Antibody Fv variants against a DUF370 domain-containing protein

The target was a DUF370 domain-containing protein from Chloroflexota: MDQLWLGYDGLTVRYADVAVILHYHPSLDARIIRAYGRVPTNVRTIVVTGEGVYLPSSWSIDHLRQRLRYWRGARA

The starting Fv, with its heavy chain (HC) and light chain (LC) each numbered sequentially, was: VH: EVQLVESGGGLVQPGGSLRLSCAASGFTSRYSARHWVRQAPGKGLEWVASILLENGNTYYADSVKGRFTISADTSKNTAYLQMNSLRAEDTAVYYCARADNESGSGAALAYWGQGTLVTVSS VL: DIQMTQSPSSLSASVGDRVTITCRASQSIDNGLAWYQQKPGKAPKLLIYSASSLASGVPSRFSGSRSGTDFTLTISSLQPEDFATYYCQQWFEPKFTFGEGTKVEIK

Co-folded model of the target and the binder:
């Protein structure tokens, strides 16, 4: 699996492109709007890509970190 | 107003092919996917296929992989399901469905078409 | 693949009853679960998304809850229009698996 599903319809990111995973905070709203067009409901986590794109996720930060660790381990 | 209209269903012999269309209107979204869900007579709902419009990635249920192809024409706001090598067990009502990207409902399917019947019988 | 085990497969109830329907996911799906209502000859209708969020236009007698990988749809006081089949669906990752359904019938 090459794509990480972020919890909103049609919104994925390549696992390889994930640089940072952050808790959602309202101070990030402008960046989220730039990337996604709005701040969606139930946002809990922000995935930041290597190119600096701030993508929202409805999943908990722990679930996203766990998925990323699993993907990295499977490639090792 | 949001609408999804399926077309292309009908009667076909085993081994035959059909192409279903799902025309959409009233949607405003930067990120979107299209989904096909089917229901055999008297049975439950079965997810069939999805396509992500942003990157073109496709996903299929094991029961249809290799036989069905989902595609989309974004200029026509239409998704397609090409069904090849049809079997009797593919007999079902086929729905196209999508999420409500404005509410952030995830892939939760807020909008459904009326469905189109595919009957595979000799 | 994520399997959704839905129970019961059917139940009989009277108008005014409290009804509960459960789905269990075979692995963690966070809050990535939806509930749908379907009446004969009709397309499914979304009731609950993100495990507990009420969809637009859905009466407040419907509610959803989560405990780990166990999810519950509750109808607090069953109405005549609620006799239908109910499905859960996981939305955490492809393949977006449905439960087998629960038919709610009049007693």
């Amino acid at each position: 699996m090459d794509q990480l599903w972020l919890g909103y319809d049609g919104l994925t990111v390549r696992y390889a492109d994930v640089a940072v995973i952050l808790h959602y905070h309202p101070s990030l709203d402008a960046r989220i709007i730039r990337a996604y067009g709005r701040v969606p409901t139930n946002v809990r986590t922000i995935v930041v890509t290597g190119e600096g794109v701030y993508l929202p996720s409805s999943w908990s930060i722990d679930h996203l970190r766990q998925r990323l660790r699993y993907w990295r381990g499977a490639r090792a | 107003e949001v609408q999804l209209v399926e077309s292309g269903g009908g009667l076909v012999q085993p081994g035959g092919s059909l192409r279903l269309s799902c025309a959409a209107s009233g949607f405003t979204s930067r990120y979107s996917a299209r989904h096909w869900v089917r229901q055999a007579p008297g049975k439950g709902l079965e997810w069939v296929a999805s396509i992500l419009l942003e990157n073109g990635n496709t996903y299929y249920a094991d029961s249809v992989k290799g036989r069905f192809t989902i595609s989309a024409d974004t200029s026509k706001n239409t998704a397609y399901l090409q069904m090849n090598s049809l079997r009797a067990e593919d007999t079902a009502v086929y729905y196209c469905a999508r999420a409500d990207n404005e509410s952030g409902s995830g892939a939760a399917l807020a909008y459904w078409g009326q469905g189109t019947l595919v009957t595979v019988s000799s | 693949d994520i399997q959704m085990t839905q129970s019961p497969s059917s139940l009989s109830a009277s108008v005014g009853d409290r009804v509960t329907i459960t789905c269990r996911a075979s692995q963690s799906i966070d809050n990535g679960l939806a509930w749908y209502q379907q009446k004969p000859g009709k397309a499914p209708k979304l009731l609950i998304y993100s495990a507990s969020s009420l969809a637009s236009g859905v009466p407040s007698r419907f509610s959803g809850s989560r405990s780990g990988t166990d999810f519950t749809l509750t109808i607090s006081s069953l109405q005549p229009e609620d006799f239908a089949t109910y499905y859960c669906q996981q939305w955490f990752e492809p393949k977006f698996t449905f439960g087998e359904g629960t038919k709610v019938e009049i007693k």

All structures and outcomes here were predicted by a model rather than measured, and real binding may differ.

The first variant combined HC A33Q with LC S28Y/F92V. The alanine backbone had hydrogen-bonded to target D9 and the serine to target H63, while the phenylalanine lay against target W59 and R67. It scored far below its parent, the starting design. No reliable complex emerged to show which substitution was responsible.

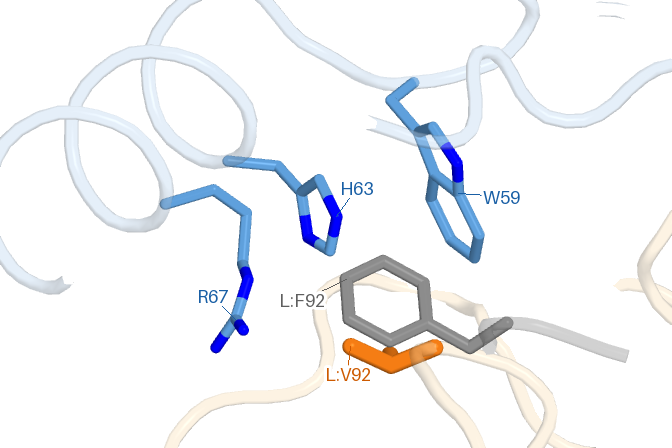
LC F92V beside target W59, H63 and R67, with the old side chain gray, the new one orange and target residues blue. In every panel, a dashed line is a polar contact in that particular model; the description keeps to bonds found in a majority of the models.

HC L52G with LC S28G/S53R altered a leucine resting on target W5 and T12, the serine bonded to target H63 and a serine grazing target N42. The variant scored below the parent. Although the arginine hydrogen-bonded to N42, neither glycine held a contact, and losing those side chains probably outweighed the gain.

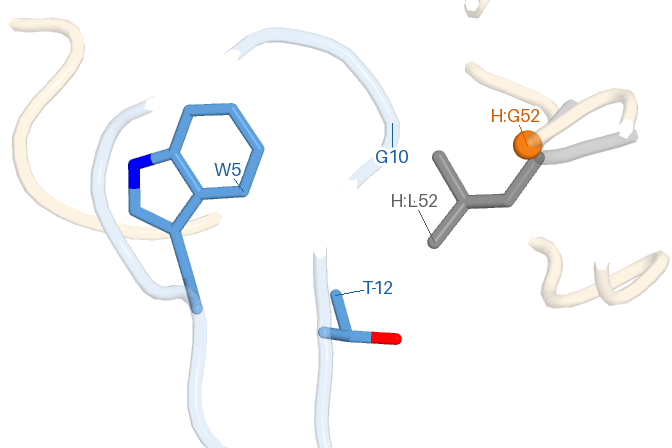
HC L52G with target W5, G10 and T12.

HC Y31L and LC F96Y replaced rings that lay against target L11 and Y36, and target W5, respectively. This pair scored below the parent. The leucine lost hold of the target and the new tyrosine only brushed W5, suggesting that the original rings fitted these hydrophobic surfaces better.

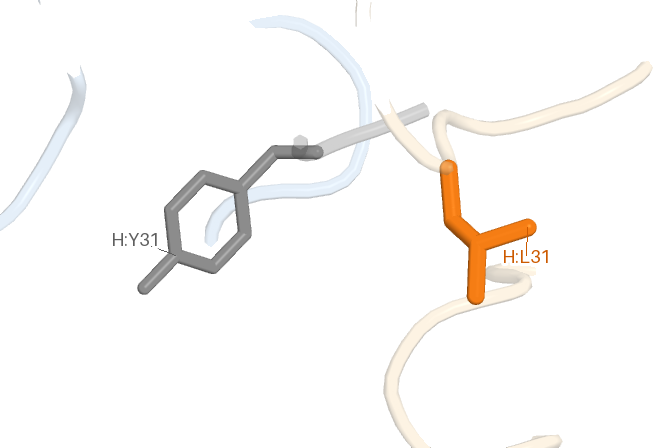
HC Y31L, with the old binder laid onto the new pose.

Next came HC E102R/S103T with LC N31I. The glutamate backbone had bonded to target R38; the serine had only skirted target R38 and T41, and the asparagine target R44, S58 and W59. Scoring above the parent, this variant took its place. HC R102 kept the backbone bond, HC T103 added another to R38, and LC I31 settled against target N42 and R44. Firming up loose contacts may explain the shared gain.

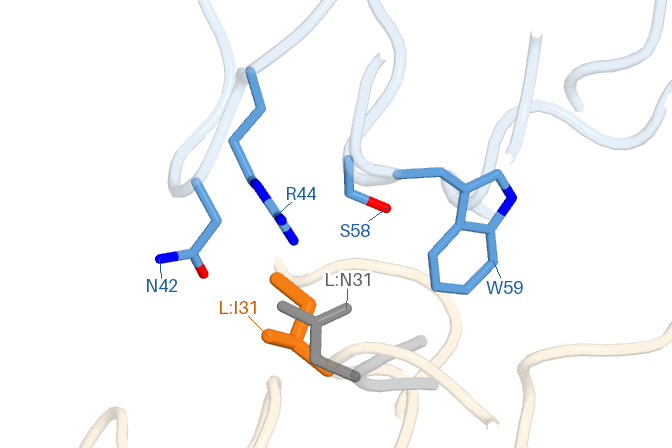
LC N31I among target N42, R44, S58 and W59.

HC N55H with LC S50H/P94W changed the hydrogen-bond partners of target T12 and N42, and a proline lying on target W5. The result scored about level with the parent, which was retained. HC H55 lost T12, LC H50 kept the N42 bond and reached target S58, and LC W94 stayed on W5. Gains and losses plausibly cancelled.

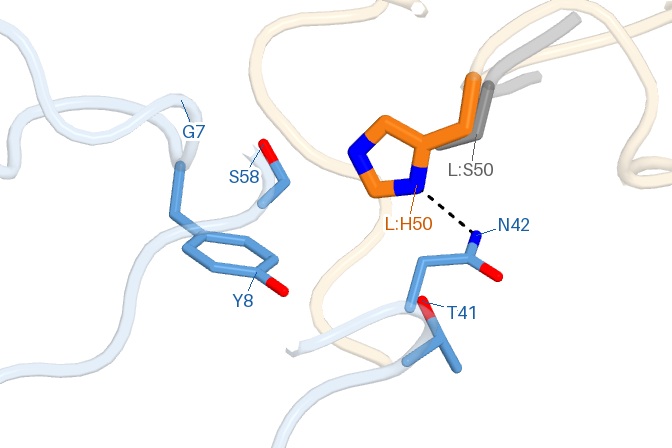
LC S50H with target G7, Y8, T41, N42 and S58.

In LC D30E/F92V/P94L, the outgoing aspartate had formed a salt bridge with target R44 and contacted W59, S60 and H63. The phenylalanine had engaged target W5, W59, H63 and R67, and the proline W5. The variant scored far below the parent and could not be placed with confidence. It shared LC F92V with the first variant, casting suspicion on loss of that ring.

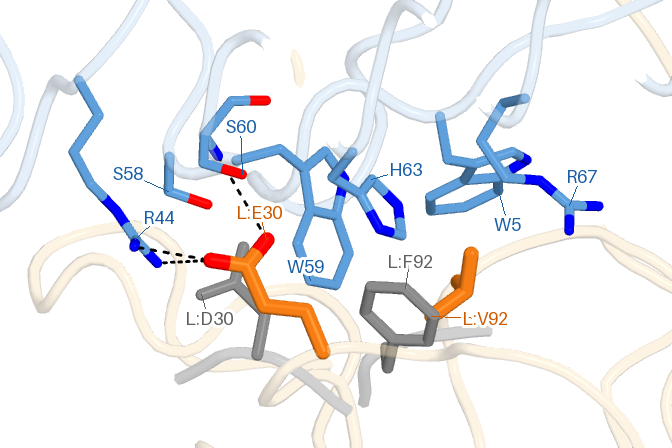
LC D30E/F92V with target W5, R44, W59, S60, H63 and R67.

HC S32R/Y59R with LC Y49N involved lightly engaged positions: HC S32 grazed target D9 and G10, HC Y59 had no lasting contact, and framework residue LC Y49 brushed target T41 and N42. The combination scored far below the parent, with no dependable binding mode. The original contacts did not explain so large a fall.

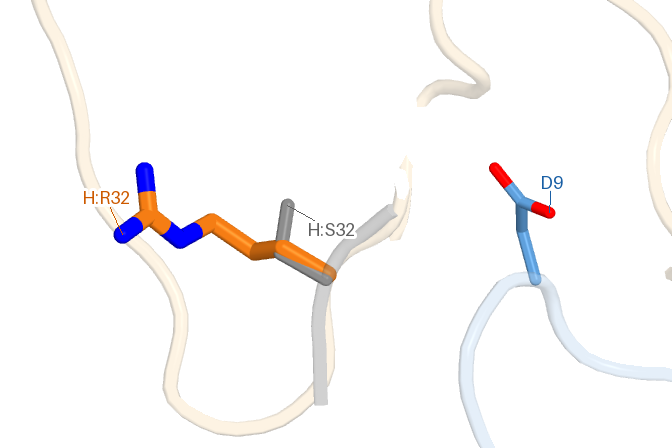
HC S32R beside target D9.

HC N101R/G106Y was paired with LC S53Y. The glycine had shared a main-chain hydrogen bond with target D9, whereas the asparagine only skimmed target D9, Y36 and R38, and the serine target N42. This variant scored far below the parent, and its placement was uncertain. A ring replacing glycine might have crowded the loop's close approach to D9.

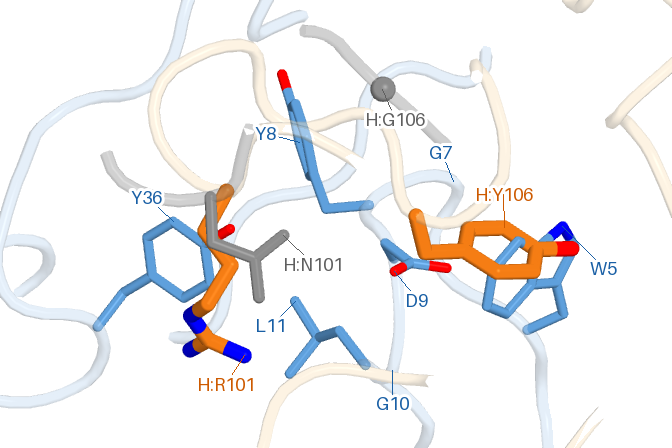
HC N101R/G106Y laid onto the parent's pose, near target W5, G7 to L11, and Y36.

HC Y31F/T103Y with LC I31Y exchanged the tyrosine on target L11 and Y36, the threonine bonded to target R38, and the isoleucine against target N42 and R44. Together they scored below the parent. The phenylalanine preserved its packing and added target A35, but HC Y103 shifted to target T41 and LC Y31 to target W59. Both HC 102 and HC 103 lost their backbone bonds to R38, a possible cause of the decline.

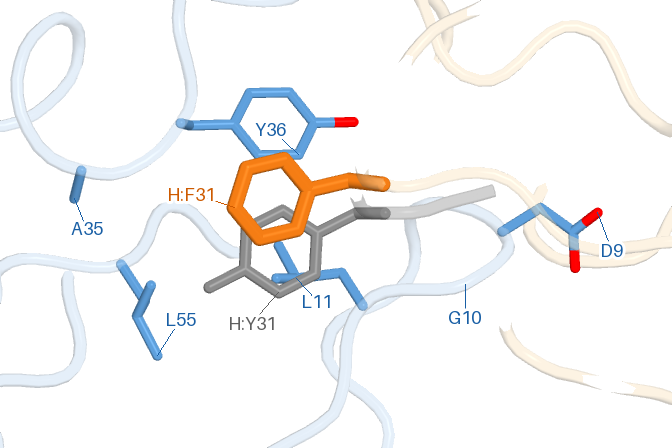
HC Y31F with target D9, G10, L11, A35, Y36 and L55.

HC G106F with LC D30N/F92G replaced the glycine bonded to target D9, the aspartate paired with target R44 and the ring covering target W59, H63 and R67. The variant scored far below the parent. No trustworthy structure resulted; added bulk near D9, lost charge and lost aromatic packing were all candidate causes.

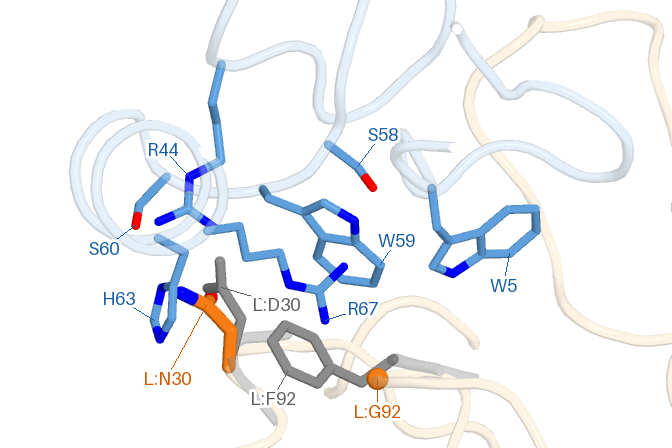
LC D30N/F92G laid onto the parent's pose, near target R44, W59, S60, H63 and R67.

HC Y31W/T103R revisited the tyrosine on target L11 and Y36 and the threonine whose backbone held target R38. It scored roughly even with the parent and was not carried forward. The tryptophan covered target L11, A35 and Y36, while the arginine made a main-chain bond with target T41. This patch seemed to accommodate various aromatic rings, although leucine had lost contact.

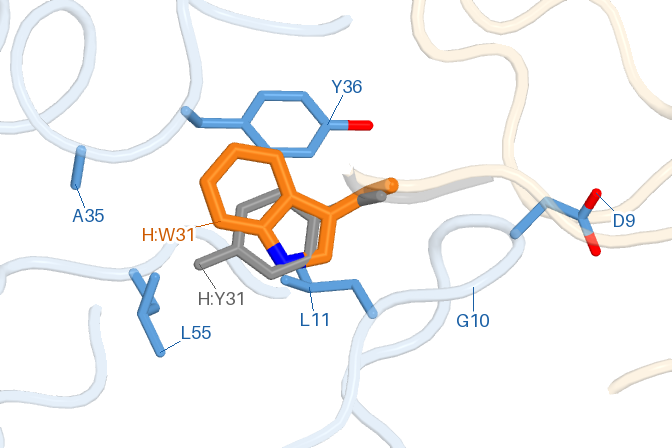
HC Y31W with target D9, G10, L11, A35, Y36 and L55.

HC G106F and LC F92Y again changed the partner of target D9 and the ring on target W59, H63 and R67. The pair scored far below the parent, without a credible pose. Because the LC substitution added only a hydroxyl, replacing the glycine seemed the likelier cause, though neither was tested alone.

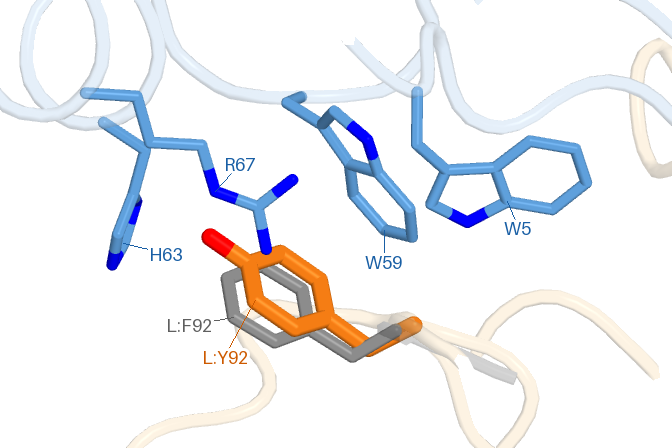
LC F92Y laid onto the parent's pose, near target W5, W59, H63 and R67.

LC G32F/S53T modified residues in glancing contact with target W59 and N42, respectively. This variant scored far below the parent and gave no well-defined complex. Serine to threonine is a small step, so lack of room for a ring at LC 32 was the more plausible explanation.

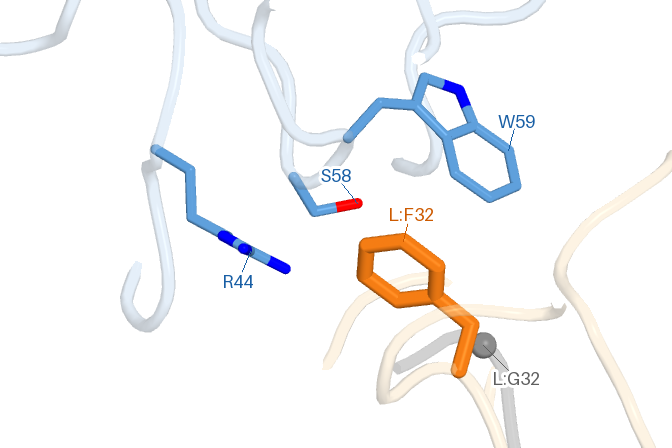
LC G32F with target R44, S58 and W59.

HC G104Q and LC D30E replaced a glycine whose backbone bonded to target T41 and the aspartate engaging target R44, W59, S60 and H63. The variant scored above the parent and succeeded it. The glutamine only grazed target R38. The longer glutamate gave up R44 and H63 but lay against W59 and S60, bonding to both the backbone and side chain of S60. Elsewhere, HC N57 reached target Q3 and HC N101 bonded to target R38. These gains apparently outweighed the lost contacts, including the salt bridge.

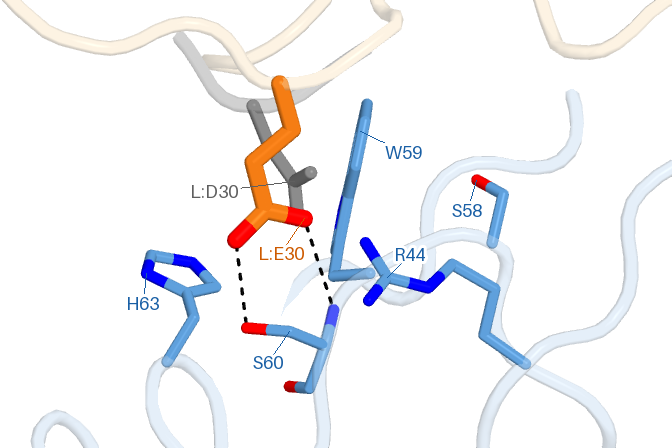
LC D30E with target R44, S58, W59, S60 and H63.

In HC R30T/N57S with LC Y49H, the original asparagine had rested on target Q3, while the arginine brushed target A35 and the tyrosine target T41 and N42. The set scored below the parent. The serine scarcely reached Q3 and the other two lost contact, suggesting that small peripheral interactions added up.

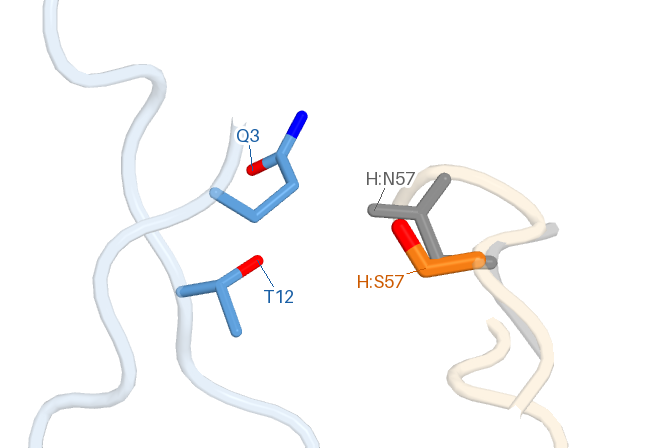
HC N57S with target Q3 and T12.

HC S29F/A99G was combined with LC W91Y. The serine had lacked a stable contact, the alanine had abutted target D9, and the tryptophan had covered target G7 and W59 while its backbone bonded to target W5. This variant scored above the parent and became the new one. HC F29 lay against target Y36 and R38, the HC G99 backbone bonded to D9, and LC Y91 retained W5 and W59. HC A107 gained a main-chain bond to target G7 and packing on Y8. The two smaller residues may have let that loop approach more closely, while the added ring extended the interface.

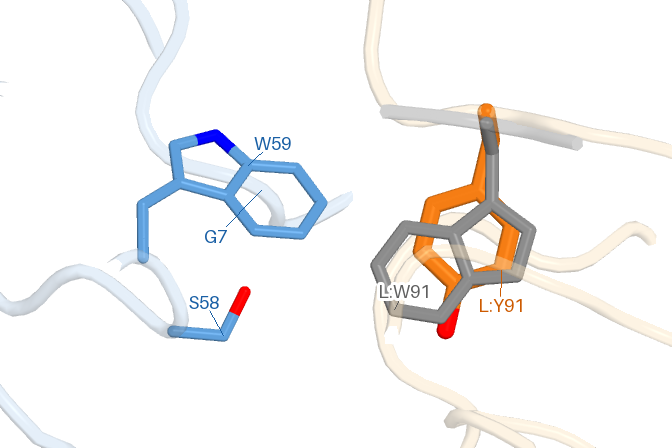
LC W91Y with target G7, S58 and W59.

HC L52I/N55D with LC Y49F changed the leucine on target G10 and T12, the asparagine bonded to T12 and the tyrosine bordering target T41 and N42. It scored below the parent. The isoleucine and phenylalanine kept their predecessors' contacts, but the aspartate lost the T12 bond, and HC F29 and N101 lost contacts with target R38. As HC N55H had shed the same bond in a variant that held level, the added charge or the R38 losses may have mattered more.

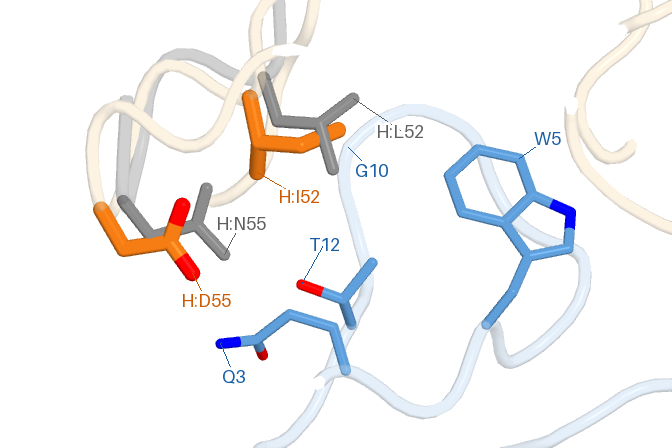
HC L52I/N55D with target Q3, W5, G10 and T12.

HC F29Y/L52I with LC S50L altered the ring on target Y36 and R38, the same leucine, and the serine hydrogen-bonded to target N42. The variant scored far below the parent. The isoleucine kept its packing and added target W5, but the tyrosine lost Y36 and the nonpolar LC L50 merely rested on N42. The backbone bonds from HC G106 to target D9 and LC F92 to target W5 also disappeared, suggesting a wider shift that a regained salt bridge to target R44 could not offset.

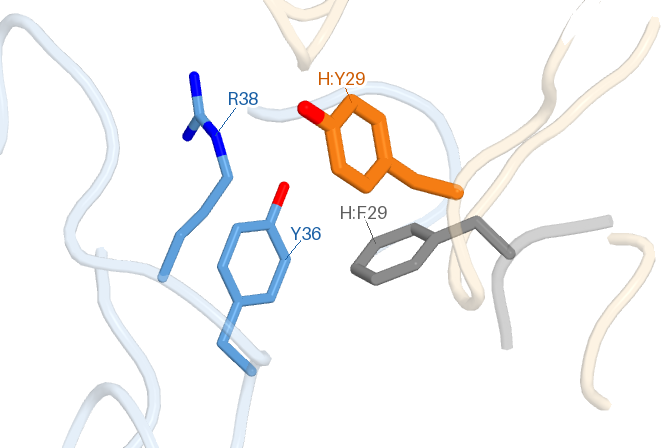
HC F29Y with target Y36 and R38.

The best design carried HC S29F/A99G/E102R/S103T/G104Q and LC D30E/N31I/W91Y, had a confidently predicted interface, and scored far above the start: VH: EVQLVESGGGLVQPGGSLRLSCAASGFTFRYSARHWVRQAPGKGLEWVASILLENGNTYYADSVKGRFTISADTSKNTAYLQMNSLRAEDTAVYYCARGDNRTQSGAALAYWGQGTLVTVSS VL: DIQMTQSPSSLSASVGDRVTITCRASQSIEIGLAWYQQKPGKAPKLLIYSASSLASGVPSRFSGSRSGTDFTLTISSLQPEDFATYYCQQYFEPKFTFGEGTKVEIK

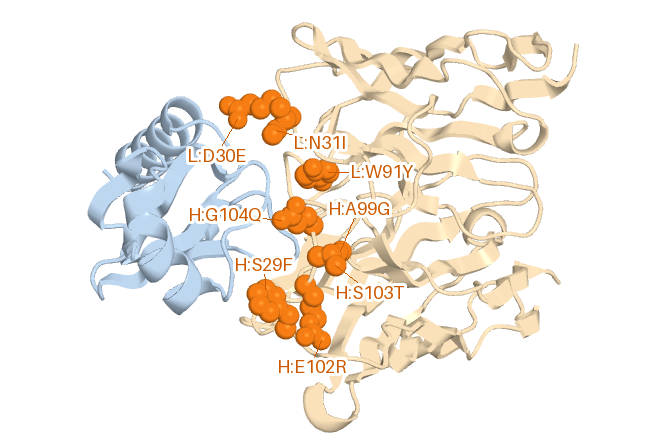
The final complex, with the target pale blue, the binder pale orange and side chains that differ from the start as orange spheres.

Overall, the predictions favored small residues at HC 99, 106 and 107, whose backbones bonded to the target's G7 to D9 loop, supported by HC H35. Around this center they favored aromatic rings: HC F29 and Y31 on the target's L11, Y36 and R38 patch, LC Y91 and F92 on target W59, and LC F96 on target W5. Polar side chains at LC 30, LC 50 and HC 55 suited target S60, N42 and T12, respectively, while the salt bridge to target R44 appeared dispensable. With the caveat that substitutions always came in groups, the predictions argued against bulk at HC 106 or LC 32, stripping the rings from HC 31 or LC 92, and placing a nonpolar side chain at LC 50.